# Antibody Fv mutations at the interface with HypA

The target was the hydrogenase maturation factor HypA from Bacteroidota.

Target sequence: MHELSIAHSVLSIAERTFPADARGSISGVNIQVGELSSIETEALQFAFSAIRSGTVLERAELQIELIPGEAKCADCGCVFHMNSFGMACPECQGFLVNILRGKELKVLSLTVEE

Starting Fv, with VH and VL each numbered sequentially: VH: QVQLQQSGDDLVKPGASVKLSCKASGYTFTSYDIDWIKQRPGQGLEWIGRIDPEDGTTYYNEIFKGKATLTVDISSSTAYIQLSSLSSEDSAVYFCARNKKGYFALAYWGQGTSVTVSS VL: DIQMTQSPASLSASVGETVTITCRTSGDVSIFLAWYQQKQGKSPQLLVYNAKRLADGVPSRFSGSGSVTQYTLKISSLQPEDFGNYYCQHINLDSLTFGGGTKVEIK

All structures and binding outcomes here came from computational prediction, and none was measured in an experiment.

## The VL loops and their VH neighbours

The first candidate, VL Leu93→Val, scored far below the starting design. In CDR-L3, the leucine had packed against Leu105 and Val107 on a target strand, whereas the valine variant could not be placed on the target with confidence. Valine is shorter and branches closer to the backbone, so it may have been unable to fill the same hydrophobic space.

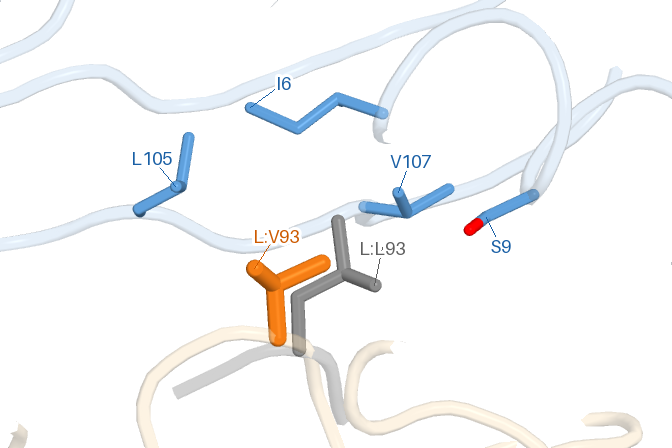
VL Leu93→Val beside target Leu105 and Val107, with the old side chain in gray, the new one in orange and target residues in blue. These views use one predicted model apiece and draw its polar contacts as dashes; the text goes by what most predictions agree on, which may be fewer bonds.

VL Phe32→Leu together with VL Asn92→Asp made a much poorer predicted binder. Phe32, in CDR-L1, had rested on target Ile13 and Val107, spanning a helix and the strand. Asn92, in CDR-L3, had lain against target Lys106 and hydrogen-bonded to the backbone of Val107. No reliable complex emerged, and the pair did not reveal whether the smaller hydrophobic group or the new charge mattered more.

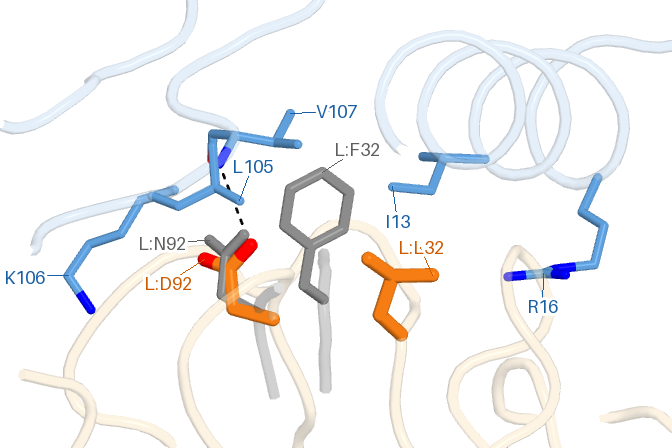
VL Phe32→Leu and VL Asn92→Asp near target Ile13, Lys106 and Val107.

With VL Asp94→Asn, predicted binding was sharply reduced. This CDR-L3 aspartate had packed along target Leu105 and Lys106, hydrogen-bonded to the Leu105 backbone and formed a salt bridge with Lys106. The variant's position on the target was uncertain. Asparagine keeps nearly the same shape but has no charge, which suggested that the carboxylate helped anchor the loop.

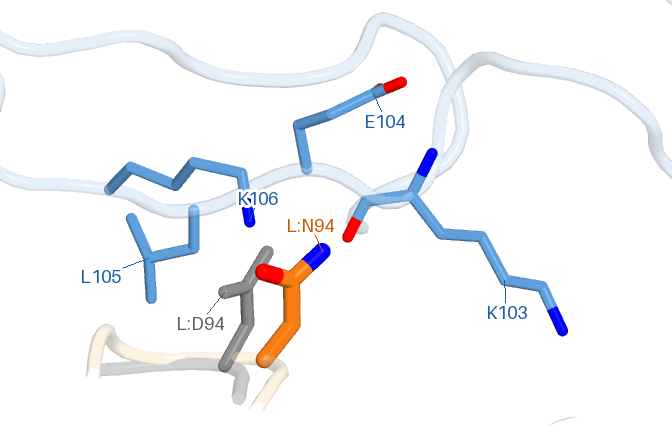
VL Asp94→Asn, laid onto the earlier design's pose, with target Glu104, Leu105 and Lys106.

The next candidate combined VH Glu54→Arg with VL Asn92→Gln, and the modelled interaction got far weaker, with no dependable pose. Glu54, in CDR-H2, had made no lasting contact with the target. Glutamine retains the amide of Asn92, but its extra length could have carried that group past the backbone of target Val107. The charge reversal in VH could also have contributed.

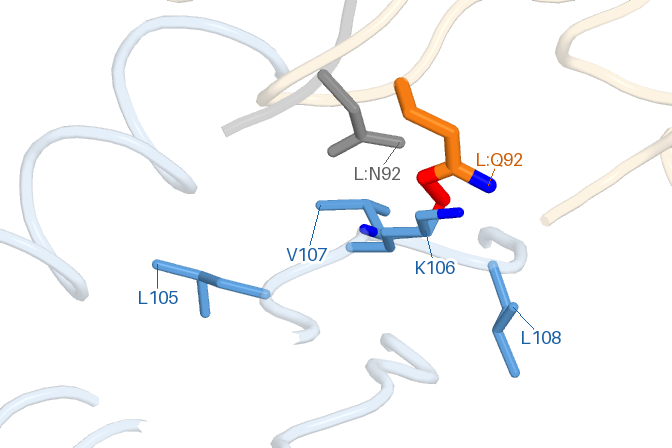
VL Asn92→Gln beside target Leu105, Lys106 and Val107.

Pairing VH Asp55→Lys with VL Arg53→Ser was predicted to diminish binding severely. Asp55, in CDR-H2, had hydrogen-bonded to target His2, while Arg53, in CDR-L2, had reached the backbone of target Arg16 and Thr17. The new complex was too uncertain to interpret. Lysine cannot accept a hydrogen bond as aspartate does, and serine lacks arginine's reach, so either mutation was a plausible cause.

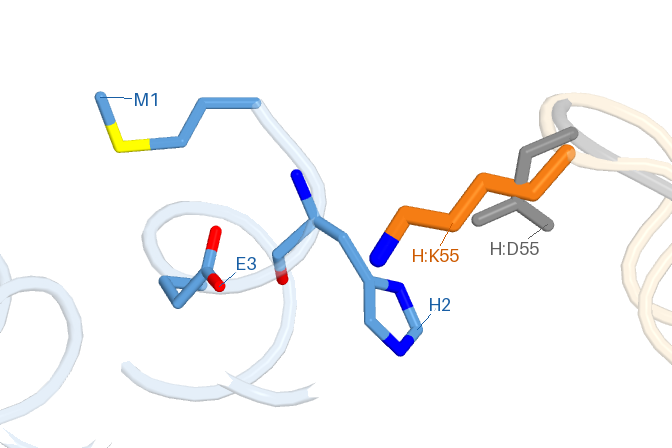
VH Asp55→Lys, laid onto the earlier design's pose, near target Met1, His2 and Glu3.

VL Asn92→Asp, now on its own, scored far below the starting design and yielded no trustworthy pose. Aspartate might have seemed a natural partner for target Lys106, but it lacks the amide group that can donate a hydrogen bond, possibly the one to the Val107 backbone. This mutation was enough to account for the earlier loss with VL Phe32→Leu, leaving that leucine's effect unknown. The starting sequence remained the best design so far.

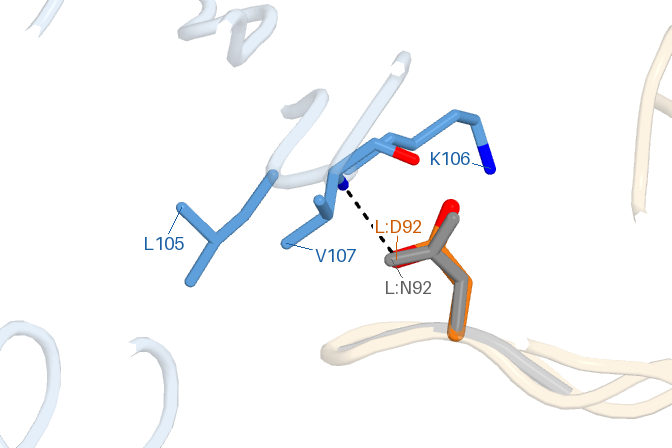
VL Asn92→Asp alongside target Leu105, Lys106 and Val107.

## CDR-H3 and the target helix

VH Phe104→Leu improved predicted binding and became the best design so far. Both the old ring and the new aliphatic side chain packed on target Ile13. The smaller leucine may have fitted this helix surface more comfortably, although the contacts themselves did not explain the gain.

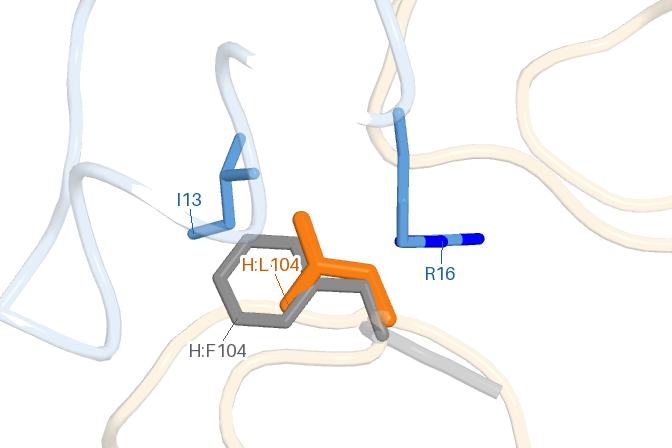
VH Phe104→Leu with target Ile13 and Arg16.

On that background, VH Gly102→Ile plus VL Arg53→Thr gave a much weaker modelled interaction. Glycine had only grazed target Ser9, Ser12, Ile13 and Arg16, and isoleucine packed against the serines. Meanwhile, threonine made no consistent contact in place of the arginine's hydrogen bonds to the backbone of target Arg16 and Thr17. The added packing evidently did not compensate, and bulk so near the helix may itself have been a burden.

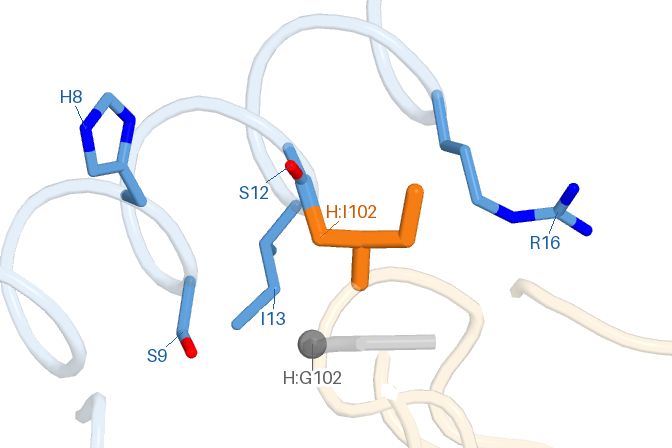
VH Gly102→Ile facing target Ser9, Ser12, Ile13 and Arg16.

A candidate carrying VH Tyr103→Phe and VL Leu93→Ile scored below the best design so far. Phenylalanine still lay against target Arg16, as tyrosine had. Isoleucine kept the contact with target Leu105 but touched Ile13 instead of Val107. Like the valine tried there, it branches near the backbone and may have suited the strand less well than leucine, though the missing tyrosine hydroxyl could not be ruled out.

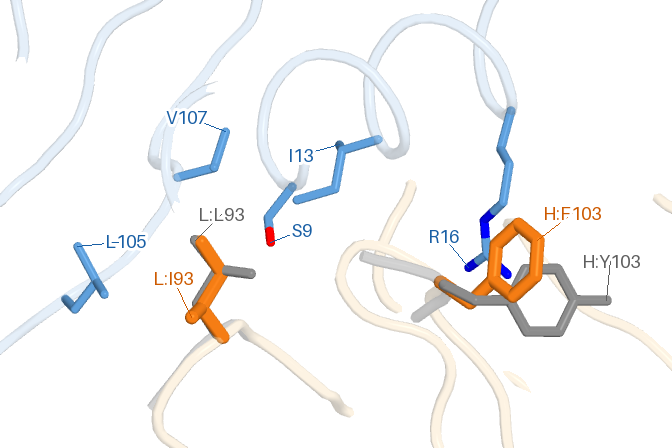
VH Tyr103→Phe and VL Leu93→Ile among target Ile13, Arg16, Leu105 and Val107.

Predicted binding fell steeply with VH Gly102→Arg alone. Where glycine had skimmed the helix from target Ser9 to Arg16, arginine left no credible arrangement of the complex. Taken with the isoleucine candidate, this suggested little room for a side chain, or a loop shape that needed glycine's flexibility. A positive charge near target Arg16 may have added to the cost.

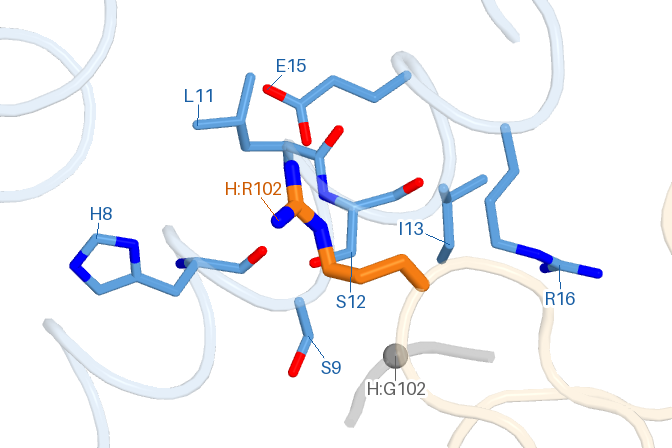
VH Gly102→Arg, laid onto the earlier design's pose, against target Ser9, Ser12, Ile13 and Arg16.

## CDR-L1, CDR-H2 and CDR-L3

VL Phe32→Arg produced a far poorer predicted binder. In the best design so far, the ring packed on target Val107; with arginine, the Fv had no well-defined placement. A charged group is costly to bury against a hydrophobic surface, which probably made it a poor substitute.

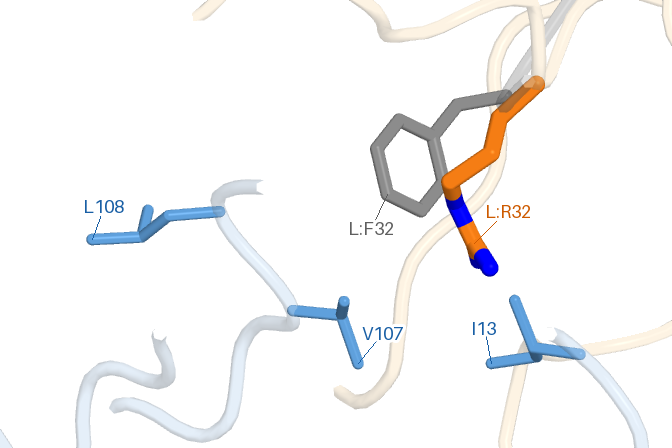
VL Phe32→Arg, laid onto the earlier design's pose, near target Ile13, Val107 and Leu108.

VH Glu54→Leu reduced predicted binding. The glutamate had by now come into faint contact with target Ser5, and leucine held no regular contact at all. So small a change in contacts explained little, though a polar residue may have suited this edge of the interface better.

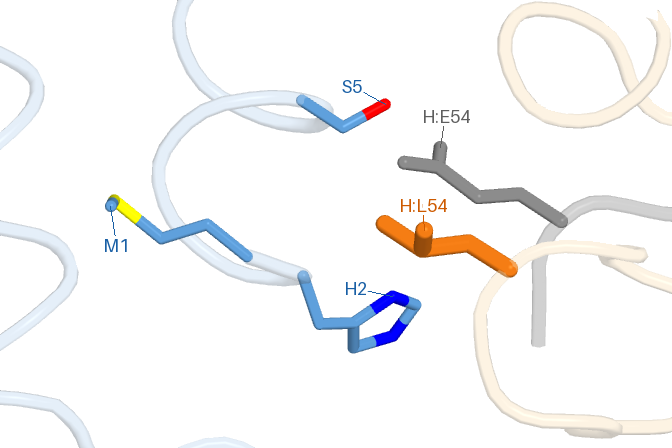
VH Glu54→Leu near target Met1, His2 and Ser5.

The modelled interaction also got weaker with VH Tyr59→Val and VL Asp94→Val together, and the Fv adopted a different pose. Tyr59, in CDR-H2, had packed on target Leu105, and its replacement had no stable contact. Val94 merely brushed target Leu66, having lost the aspartate's hydrogen bonds to the Leu105 backbone and its salt bridge with Lys106. Both mutations removed ties to the same strand, which may have let the Fv shift, but their shares could not be separated.

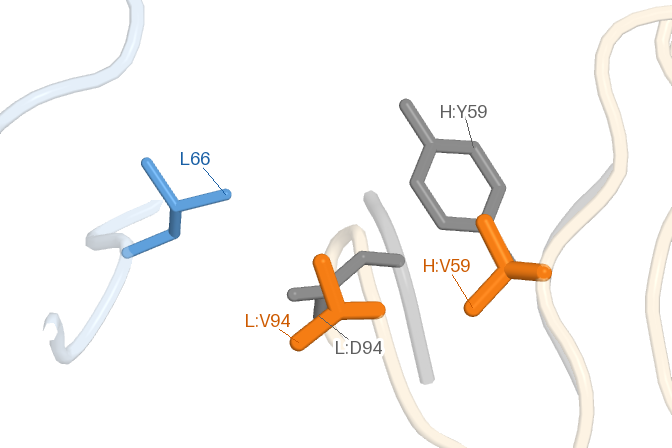
VH Tyr59→Val and VL Asp94→Val, with the old binder laid onto the new pose and target Leu66 shown.

VH Asp55→Arg scored far below the best design so far. The aspartate was only lightly touching target His2 at this stage, yet the arginine variant found no convincing pose. As with the earlier lysine, a long, positive side chain may have been unwelcome near the target's amino terminus. None of these candidates was carried forward.

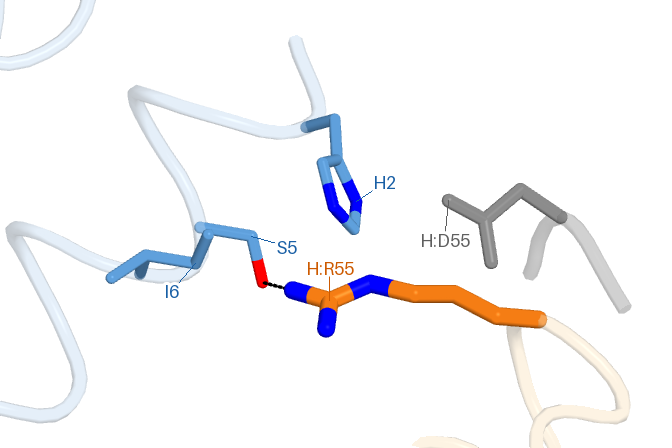
VH Asp55→Arg beside target His2, Ser5 and Ile6.

## Around target Arg16 and Ile13

The CDR-H3 mutations VH Lys101→Arg and VH Tyr103→Glu were together predicted to boost binding, and both joined VH Leu104 in the best design so far. Lysine had just reached target Ser12, whereas arginine made light contact with Ser5, Ser9 and Ile13. Glutamate took over the tyrosine's packing against target Arg16. Its negative charge plausibly suited that neighbour, although no salt bridge appeared. Elsewhere, VL Ser30 gained a hydrogen bond to the backbone of target Leu108. Neither mutation was tried alone, so the credit belonged to the pair.

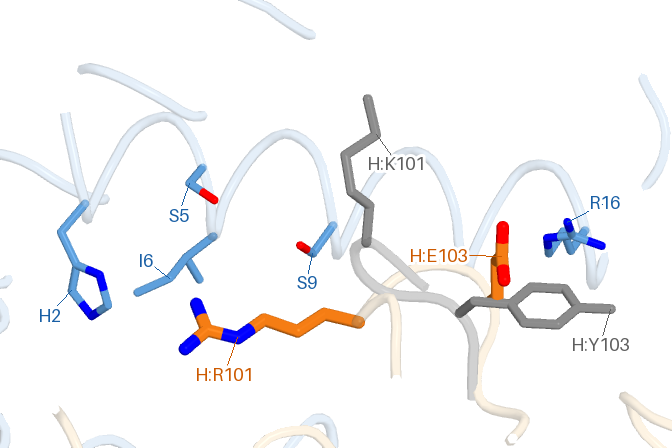
VH Lys101→Arg and VH Tyr103→Glu, with the old binder laid onto the new pose, near target Ser5, Ser9 and Arg16.

VL Tyr49→Asn, in the framework next to CDR-L2, made a better predicted binder and was also kept. Tyrosine had packed against target Arg16, and asparagine hydrogen-bonded to it instead. The neighbouring VL Asn50 switched its hydrogen bond from the backbone of Arg16 to the side chain, while VL Ser30 lost its bond to target Leu108. Removing the ring may have let the arginine's guanidinium group settle among small polar acceptors.

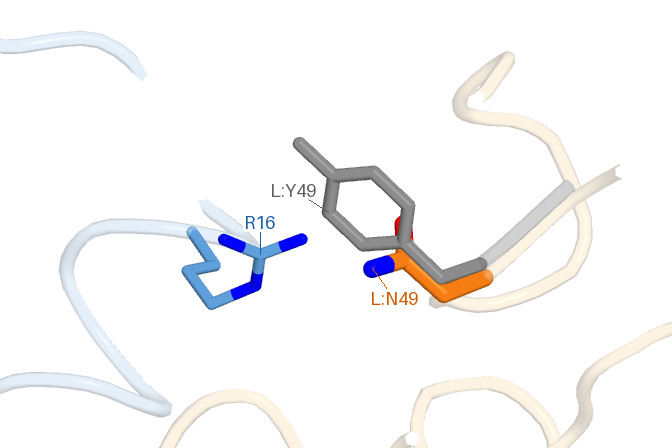
VL Tyr49→Asn next to target Arg16.

With VH Thr57→Ser and VL Phe32→Val, predicted binding was reduced and the candidate was set aside. Thr57, in CDR-H2, had been at the margin of target His2, while Phe32 had packed on Ile13 and Val107. Neither replacement maintained a contact, and VL Asn50 lost its hydrogen bond to target Arg16. The missing ring seemed the likelier cause, since valine offers much less reach, but the pair did not establish this.

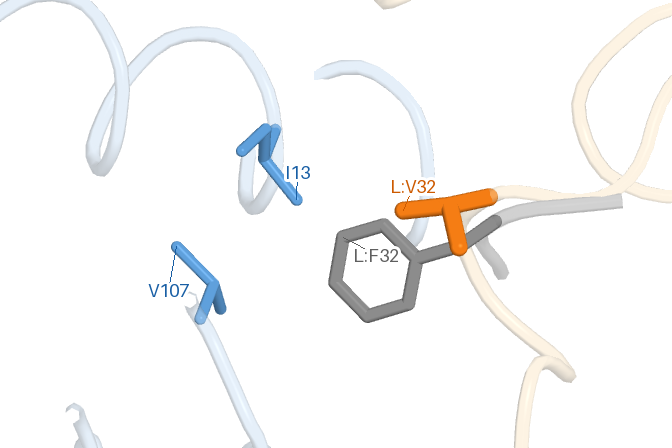
VL Phe32→Val with target Ile13 and Val107.

## The final design

The best design overall carried VH Lys101→Arg, VH Tyr103→Glu, VH Phe104→Leu and VL Tyr49→Asn. It scored far above the starting design, and its interface was predicted with confidence.

Final sequence: VH: QVQLQQSGDDLVKPGASVKLSCKASGYTFTSYDIDWIKQRPGQGLEWIGRIDPEDGTTYYNEIFKGKATLTVDISSSTAYIQLSSLSSEDSAVYFCARNKRGELALAYWGQGTSVTVSS VL: DIQMTQSPASLSASVGETVTITCRTSGDVSIFLAWYQQKQGKSPQLLVNNAKRLADGVPSRFSGSGSVTQYTLKISSLQPEDFGNYYCQHINLDSLTFGGGTKVEIK

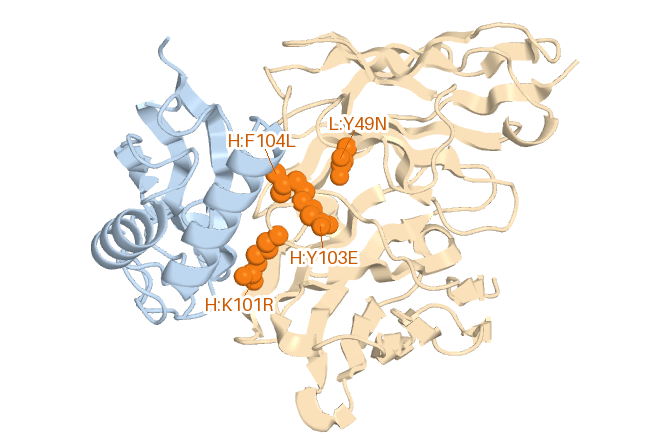
The whole final complex, with the target in pale blue, the binder in pale orange and the side chains that differ from the start as orange spheres.

## What the predictions favored against HypA

Along the strand at target Leu105 to Val107, the predictions favored the original CDR-L3: a short amide at VL Asn92 for the backbone, leucine at VL 93 for hydrophobic packing, and a carboxylate at VL Asp94 for Lys106. Even conservative replacements weakened predicted binding. The hydrophobic surface of target Ile13 and Val107 was best served by the ring of VL Phe32, with VH Leu104 also on Ile13. VL Ile31 covered target Thr17.

Target Arg16 offered room for change. The preferred surroundings were polar, with VL Asn49 and Asn50 hydrogen-bonding to it and VH Glu103 alongside. VL Arg53 bonded to its backbone despite the nearby like charge, and was only ever shortened together with another mutation. Toward the target's amino terminus, the final model had VH Arg101 hydrogen-bonded to Ser5 and VH Asp55 to His2.

The predictions argued against bulk in place of VH Gly102, a long positive residue at VH 55, leucine at VH 54 and arginine at VL 32. In CDR-L3, they disfavored an acid at VL 92, shortening VL Leu93 and removing the charge of VL Asp94.